# Fitting a nanobody to a helical site on an SCP2 domain

The site on this SCP2 domain-containing protein from Candidatus Lokiarchaeota archaeon posed a problem of mixed chemistry. Its helices presented phenylalanine, methionine and valine among lysines, acidic residues and a glutamine. A binder had to cover greasy surface without burying polar groups unpartnered.

Target sequence: MAEKPKKKKKRARGFAGVIAKQLEPINNNPKFQERYKDEKFKILLNAKDGRYAALIKVDNGKLEVDGIKNQPKENLSQEELEWDGFLELKTDDFFKMAMGEISTLGMIRRLIFRQMKIKGTKYVQQLDKLFKYLEP

The starting binder was a 118-residue nanobody (VHH): QVQLVETGGGLVQPGGSLKLSCAASGSISSLGPVGWYRQAPGKQRELVATMINEDYTRSEDSVKGRFTISRDNAKNTVYLQMNSLKPEDTAVYYCNARPHIASGRQYWGQGTQVTVSS

All structures and binding outcomes here are computational predictions, and none came from an assay. Residues are numbered sequentially along each chain, without an antibody numbering scheme. A script chose each change and applied it to the current lead, initially the starting nanobody.

## The edge of CDR2 and the CDR3 loop

The first trial, D55Y in CDR2, did essentially nothing to predicted binding. The aspartate had formed a salt bridge with target K21, which the tyrosine only grazed, and binder I52 lost contact with target Q22. That ion pair was apparently dispensable, as exposed ones often are. The change was not kept.

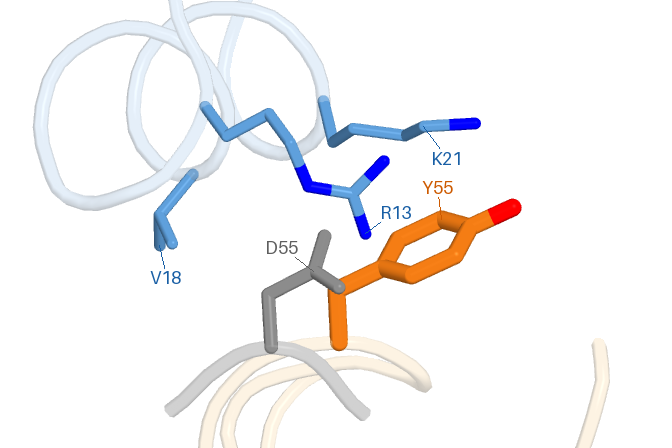
D55Y beside target R13, V18 and K21, with the old side chain gray, the new one orange and target residues blue. In every panel, a dashed line is a polar contact in that particular model; only those that persist from model to model count as bonds in the text.

The outcome of A102I, in CDR3, was a large predicted loss against the current lead. Alanine had rested against target F131, whereas the isoleucine variant could not be placed reliably on the target. A branched side chain probably needed more room than this spot offered. Alanine stayed.

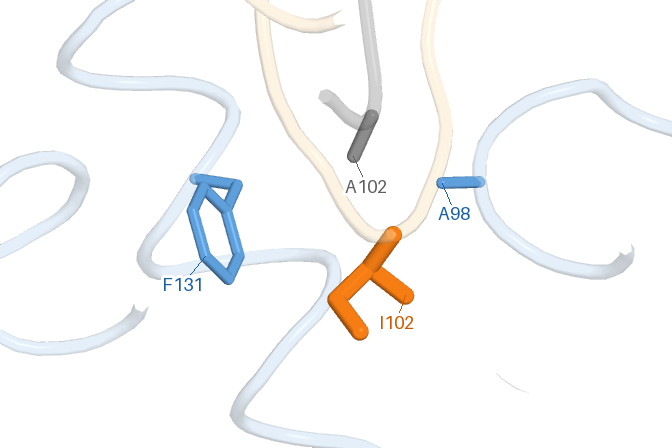
A102I with target A98 and F131.

With G104A, further along CDR3, computed affinity probably stayed level. Glycine had brushed target E135, and alanine made no lasting contact. The extra methyl seemed to find nothing to cover, and it was not adopted.

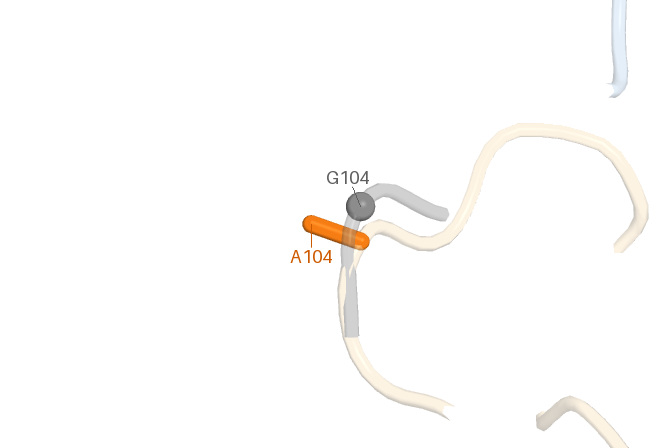
G104A, with no target residue near enough to be drawn.

I101V, also in CDR3, left predicted binding about where it was. Isoleucine had lain against target Q22, F95, A98 and F131, with its backbone hydrogen-bonded to Q22. Valine kept that bond and the hydrophobic contacts, exchanging packing against Q22 for target M99, while binder R105 lost its salt bridge to target E135. A smaller branched hydrocarbon seemed adequate, but the lead retained isoleucine.

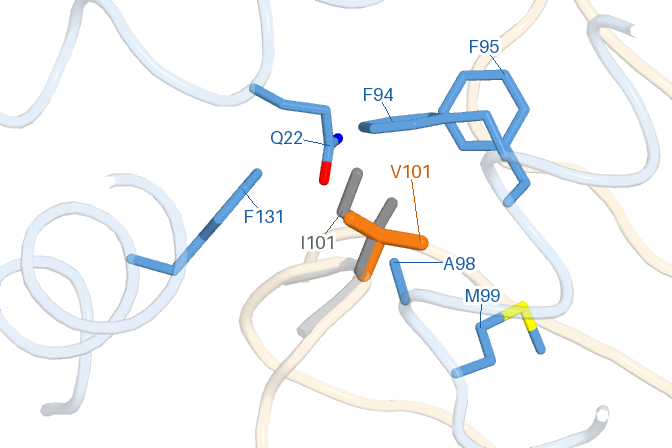
I101V among target Q22, F94, F95, A98, M99 and F131.

## The hydrophobic patch and its borders

The outcome of I52L, in CDR2, was a predicted improvement. Isoleucine had touched target V18, Q22 and F95; leucine kept V18 and F95, released Q22 and reached F94 and A98. Binder P33, T50 and Y56 gained contacts with target M99, F95 and G14 respectively, although binder A102 left target F131. Branching one carbon further out probably suited the shape of this greasy patch. The variant became the current lead.

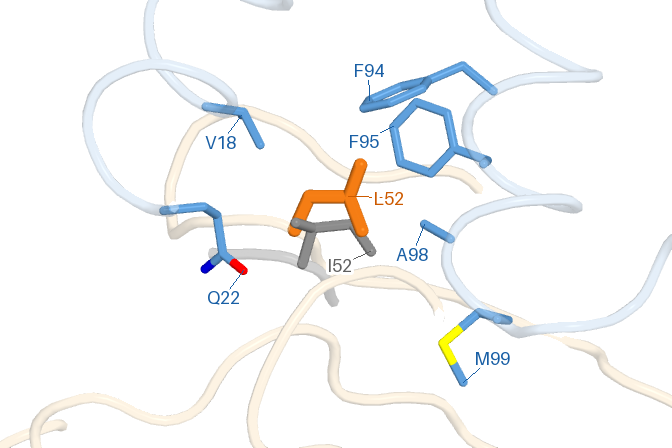
I52L with target V18, Q22, F94, F95, A98 and M99.

With V34L in CDR1, computed affinity probably fell below the new lead's. Both side chains only skimmed target M99, so the contacts did not explain the loss. This position usually faces into the nanobody core, where leucine may have fitted less well. Valine stayed.

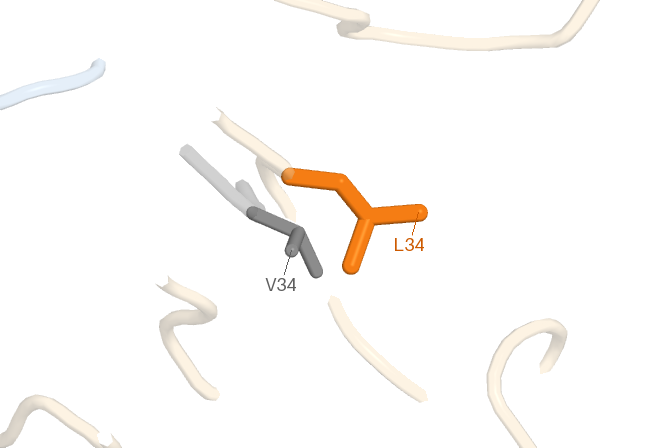
V34L, with no target residue within drawing range.

R98L, at the base of CDR3, sharply reduced predicted binding and was rejected. Arginine had both lain against target M99 and hydrogen-bonded to its backbone. With leucine, no dependable binding arrangement emerged. Leucine offers hydrocarbon but no side-chain donor, which suggested that greasiness alone was insufficient here.

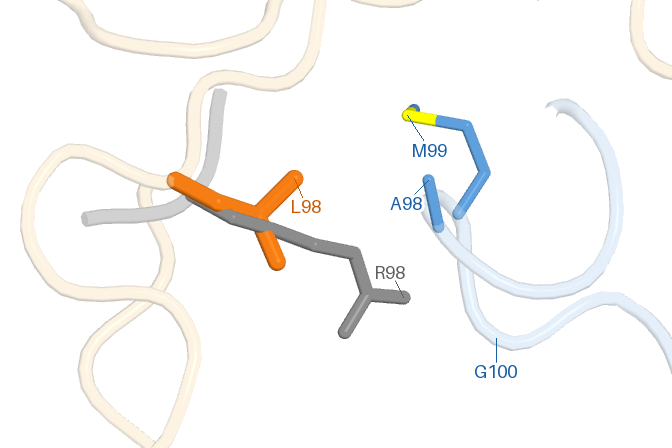
R98L, with the variant laid onto the earlier design's pose, near target A98, M99 and G100.

G32K in CDR1 brought no real change in predicted engagement. Lysine lay against target Q22, which glycine had only just reached. Ordering a flexible side chain may have cost as much as the added contact returned. The lead kept glycine.

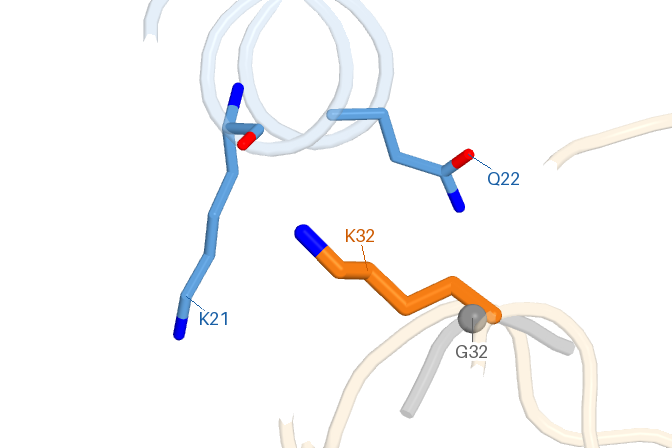
G32K beside target K21 and Q22.

With R105T in CDR3, computed affinity probably rose above the current lead's. Arginine, salt-bridged to target E135 at the start, by now made only glancing contact with E135 and P136. Threonine hydrogen-bonded to E135, and binder N53 gained a hydrogen bond to target K21. A short hydroxyl side chain may have met the carboxylate more steadily than a long, mobile cation. This change was carried forward.

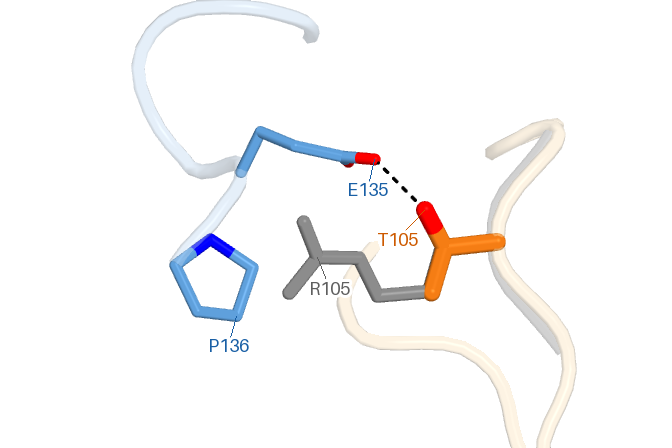
R105T with target E135 and P136.

## The CDR2 flank and the base of CDR3

E54G in CDR2 reduced predicted binding and was discarded. Neither residue held a persistent target contact, but neighbouring binder N53 traded its hydrogen bond with target K21 for contact with V18. The effect was probably indirect, with glycine loosening the turn that presented N53.

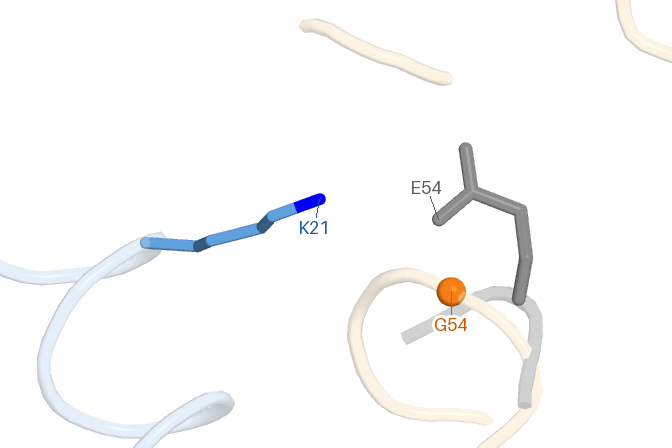
E54G near target K21.

The outcome of R98S, at the CDR3 base, was a large predicted loss. Serine kept neither arginine's packing against target M99 nor its bond to that backbone. Binder Q106 took over the bond, and binder Y56 and A102 gained contacts with target T91 and F131. However, binder L52 left target A98 and the N53 bond to target K21 broke, while binder R71 moved clear of that lysine's like charge. Taken with leucine, serine suggested that this position needed both reach and a donor. Arginine stayed.

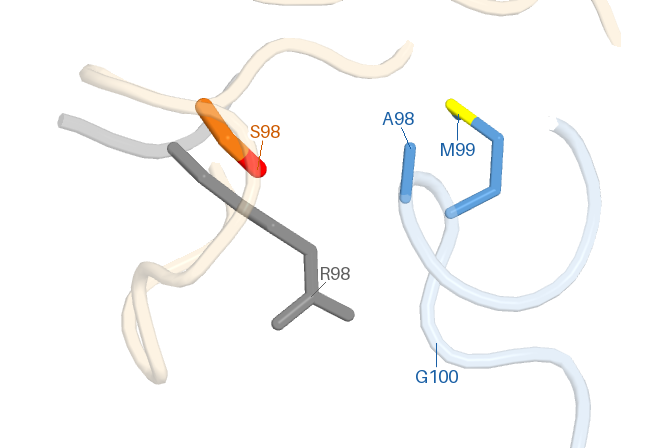
R98S with target A98, M99 and G100.

With R58Y in CDR2, computed affinity probably dropped below the lead's. Arginine had salt-bridged target D92 and touched F95; tyrosine lay against D92 and K96 without an ion pair. Binder Y56 gained hydrogen bonds to the backbone of target G14 and F15 and a contact with T91, but binder Y37, T50 and L52 lost target M99, F95 and F94 respectively. The charge pair may have helped seat this flank on the hydrophobic patch, and arginine was retained.

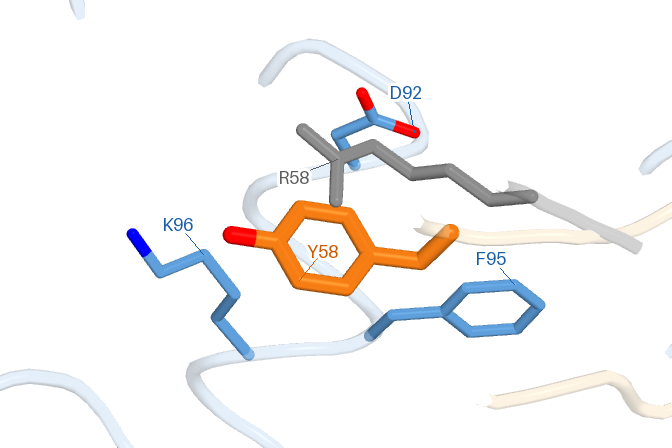
R58Y beside target D92, F95 and K96.

T57K, next door in CDR2, weakened predicted binding and was also set aside. Both residues were marginal to target F95, and the only clear difference was loss of the bond between binder N53 and target K21. Threonine may have supported the local strand better, though the contacts left the cause uncertain.

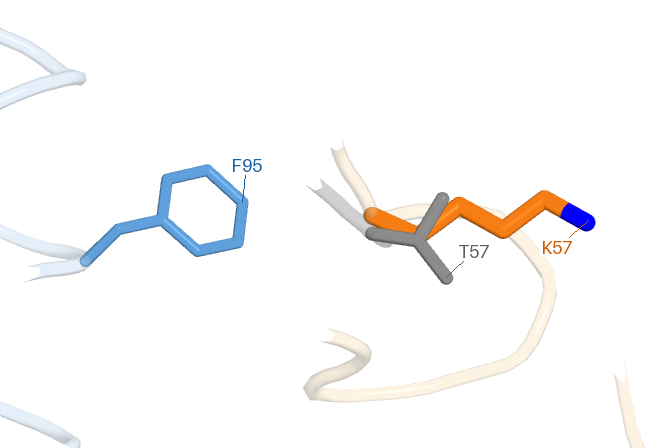
T57K near target F95.

## CDR1 and the tip of CDR3

The outcome of P33A in CDR1 was a predicted improvement. Proline had pressed against target M99, whereas alanine only brushed A98 and M99, but the backbone of binder G32 gained a hydrogen bond to target Q22. Removing the ring probably let the main chain adjust to the glutamine. The variant became the current lead.

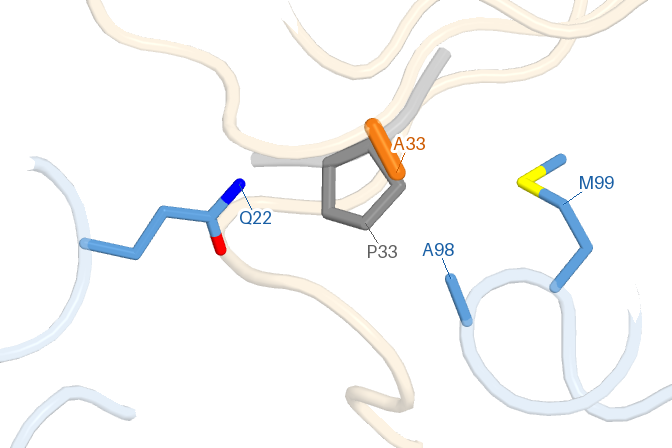
P33A with target Q22, A98 and M99.

With H100N in CDR3, computed affinity probably sank below that lead's. Histidine had fitted against target F131, L134 and E135, hydrogen-bonding to the F131 backbone and to E135. Asparagine merely skirted target Q22, L134 and E135. Although it can form hydrogen bonds, it seemed to lack the ring's reach and flat surface. Histidine stayed.

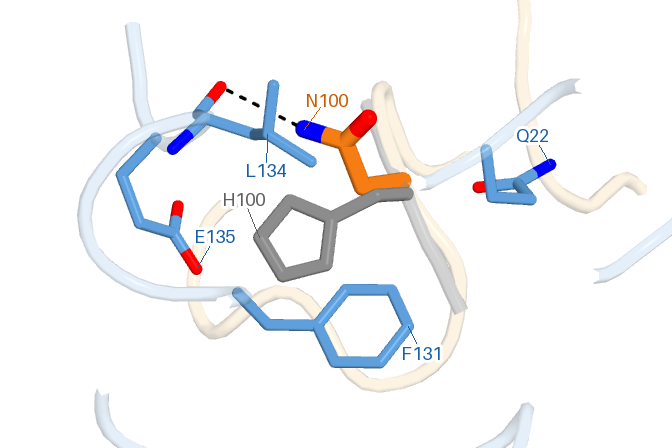
H100N among target Q22, F131, L134 and E135.

I101P in CDR3 greatly reduced predicted binding and was not kept. Isoleucine had contacted target Q22, F94, A98 and F131, with a backbone bond to Q22; proline only rested against Q22. Binder N53 switched its hydrogen bond from target K21 to Q22, and binder L52 and Y56 lost target F94 and G14. Proline lacks a backbone NH and folds back on itself, so it probably compromised both the bond and the hydrophobic fit.

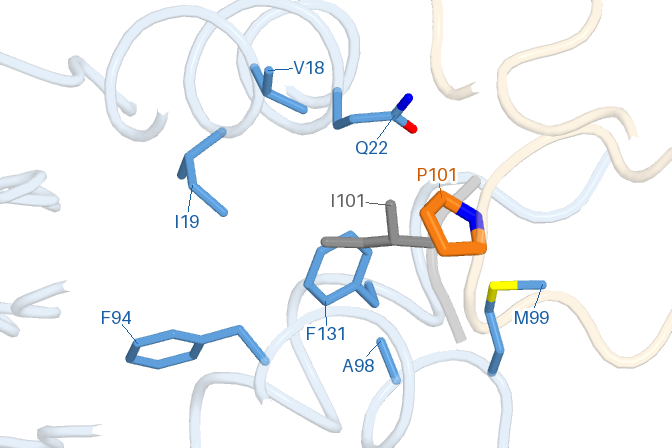
I101P with target V18, I19, Q22, F94, A98, M99 and F131.

The outcome of I101N, at the same position, was a large predicted loss, and isoleucine stayed. The nanobody shifted on the target, leaving asparagine against target F131 and L134 without the backbone bond to Q22. Binder E54 and D55 formed salt bridges with target K21, but binder G32, L47 and L52 lost target Q22, M99 and F94 respectively. Since valine had been tolerated earlier, the likely difficulty was placing a polar amide in hydrophobic surroundings.

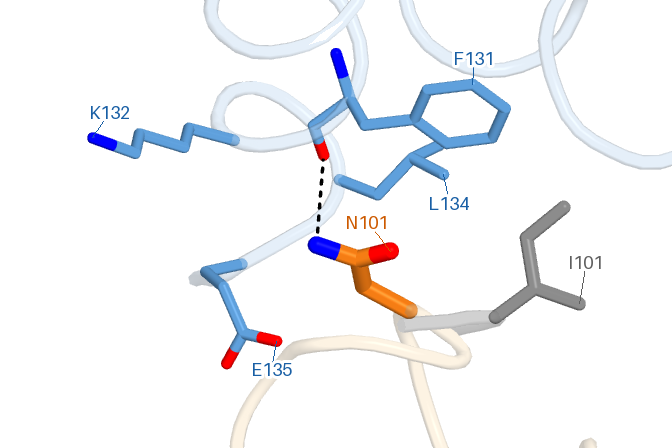
I101N, with the old binder laid onto the new pose, near target F131, K132, L134 and E135.

## The assembled interface

The best design overall carried I52L, R105T and P33A. It was predicted to bind far better than the starting nanobody, and its interface was modelled with confidence.

Final sequence: QVQLVETGGGLVQPGGSLKLSCAASGSISSLGAVGWYRQAPGKQRELVATMLNEDYTRSEDSVKGRFTISRDNAKNTVYLQMNSLKPEDTAVYYCNARPHIASGTQYWGQGTQVTVSS

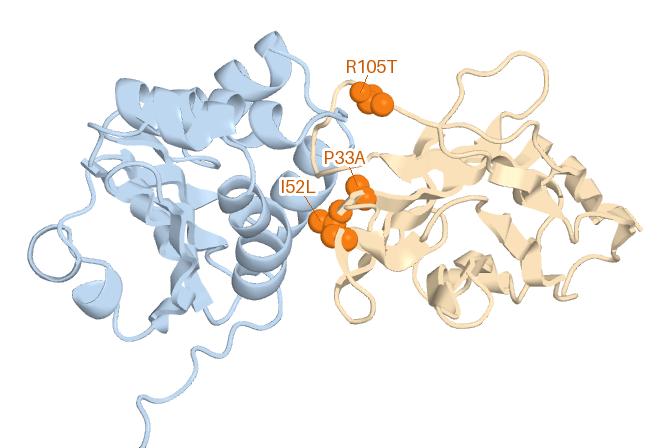
The whole final complex, with the target pale blue, the binder pale orange and side chains that differ from the start as orange spheres.

## What this target wants

The predictions favored close hydrophobic cover of target V18, F94, F95, A98 and F131, supplied by leucine at binder position 52 and isoleucine or valine at 101. Binder Y56 and T50 extended that cover, and framework Y37 and L47 met target M99, although those positions were never varied.

Around the patch, the predictions favored well-placed polar groups: binder R98 reaching the backbone of target M99, binder R58 pairing with target D92, and the ring of binder H100 bonding to target F131 and E135. Threonine at binder 105 suited target E135, while alanine at binder 33 appeared to help the CDR1 backbone reach target Q22.

They argued against a bulky branched residue at binder 102, proline or a polar amide at 101, and shorter side chains at 98 and 100. Binder V34, E54 and T57 also fared better than their replacements despite scant target contact. Peripheral salt bridges to target K21 seemed to offer little, and did not make up for a disturbed hydrophobic centre.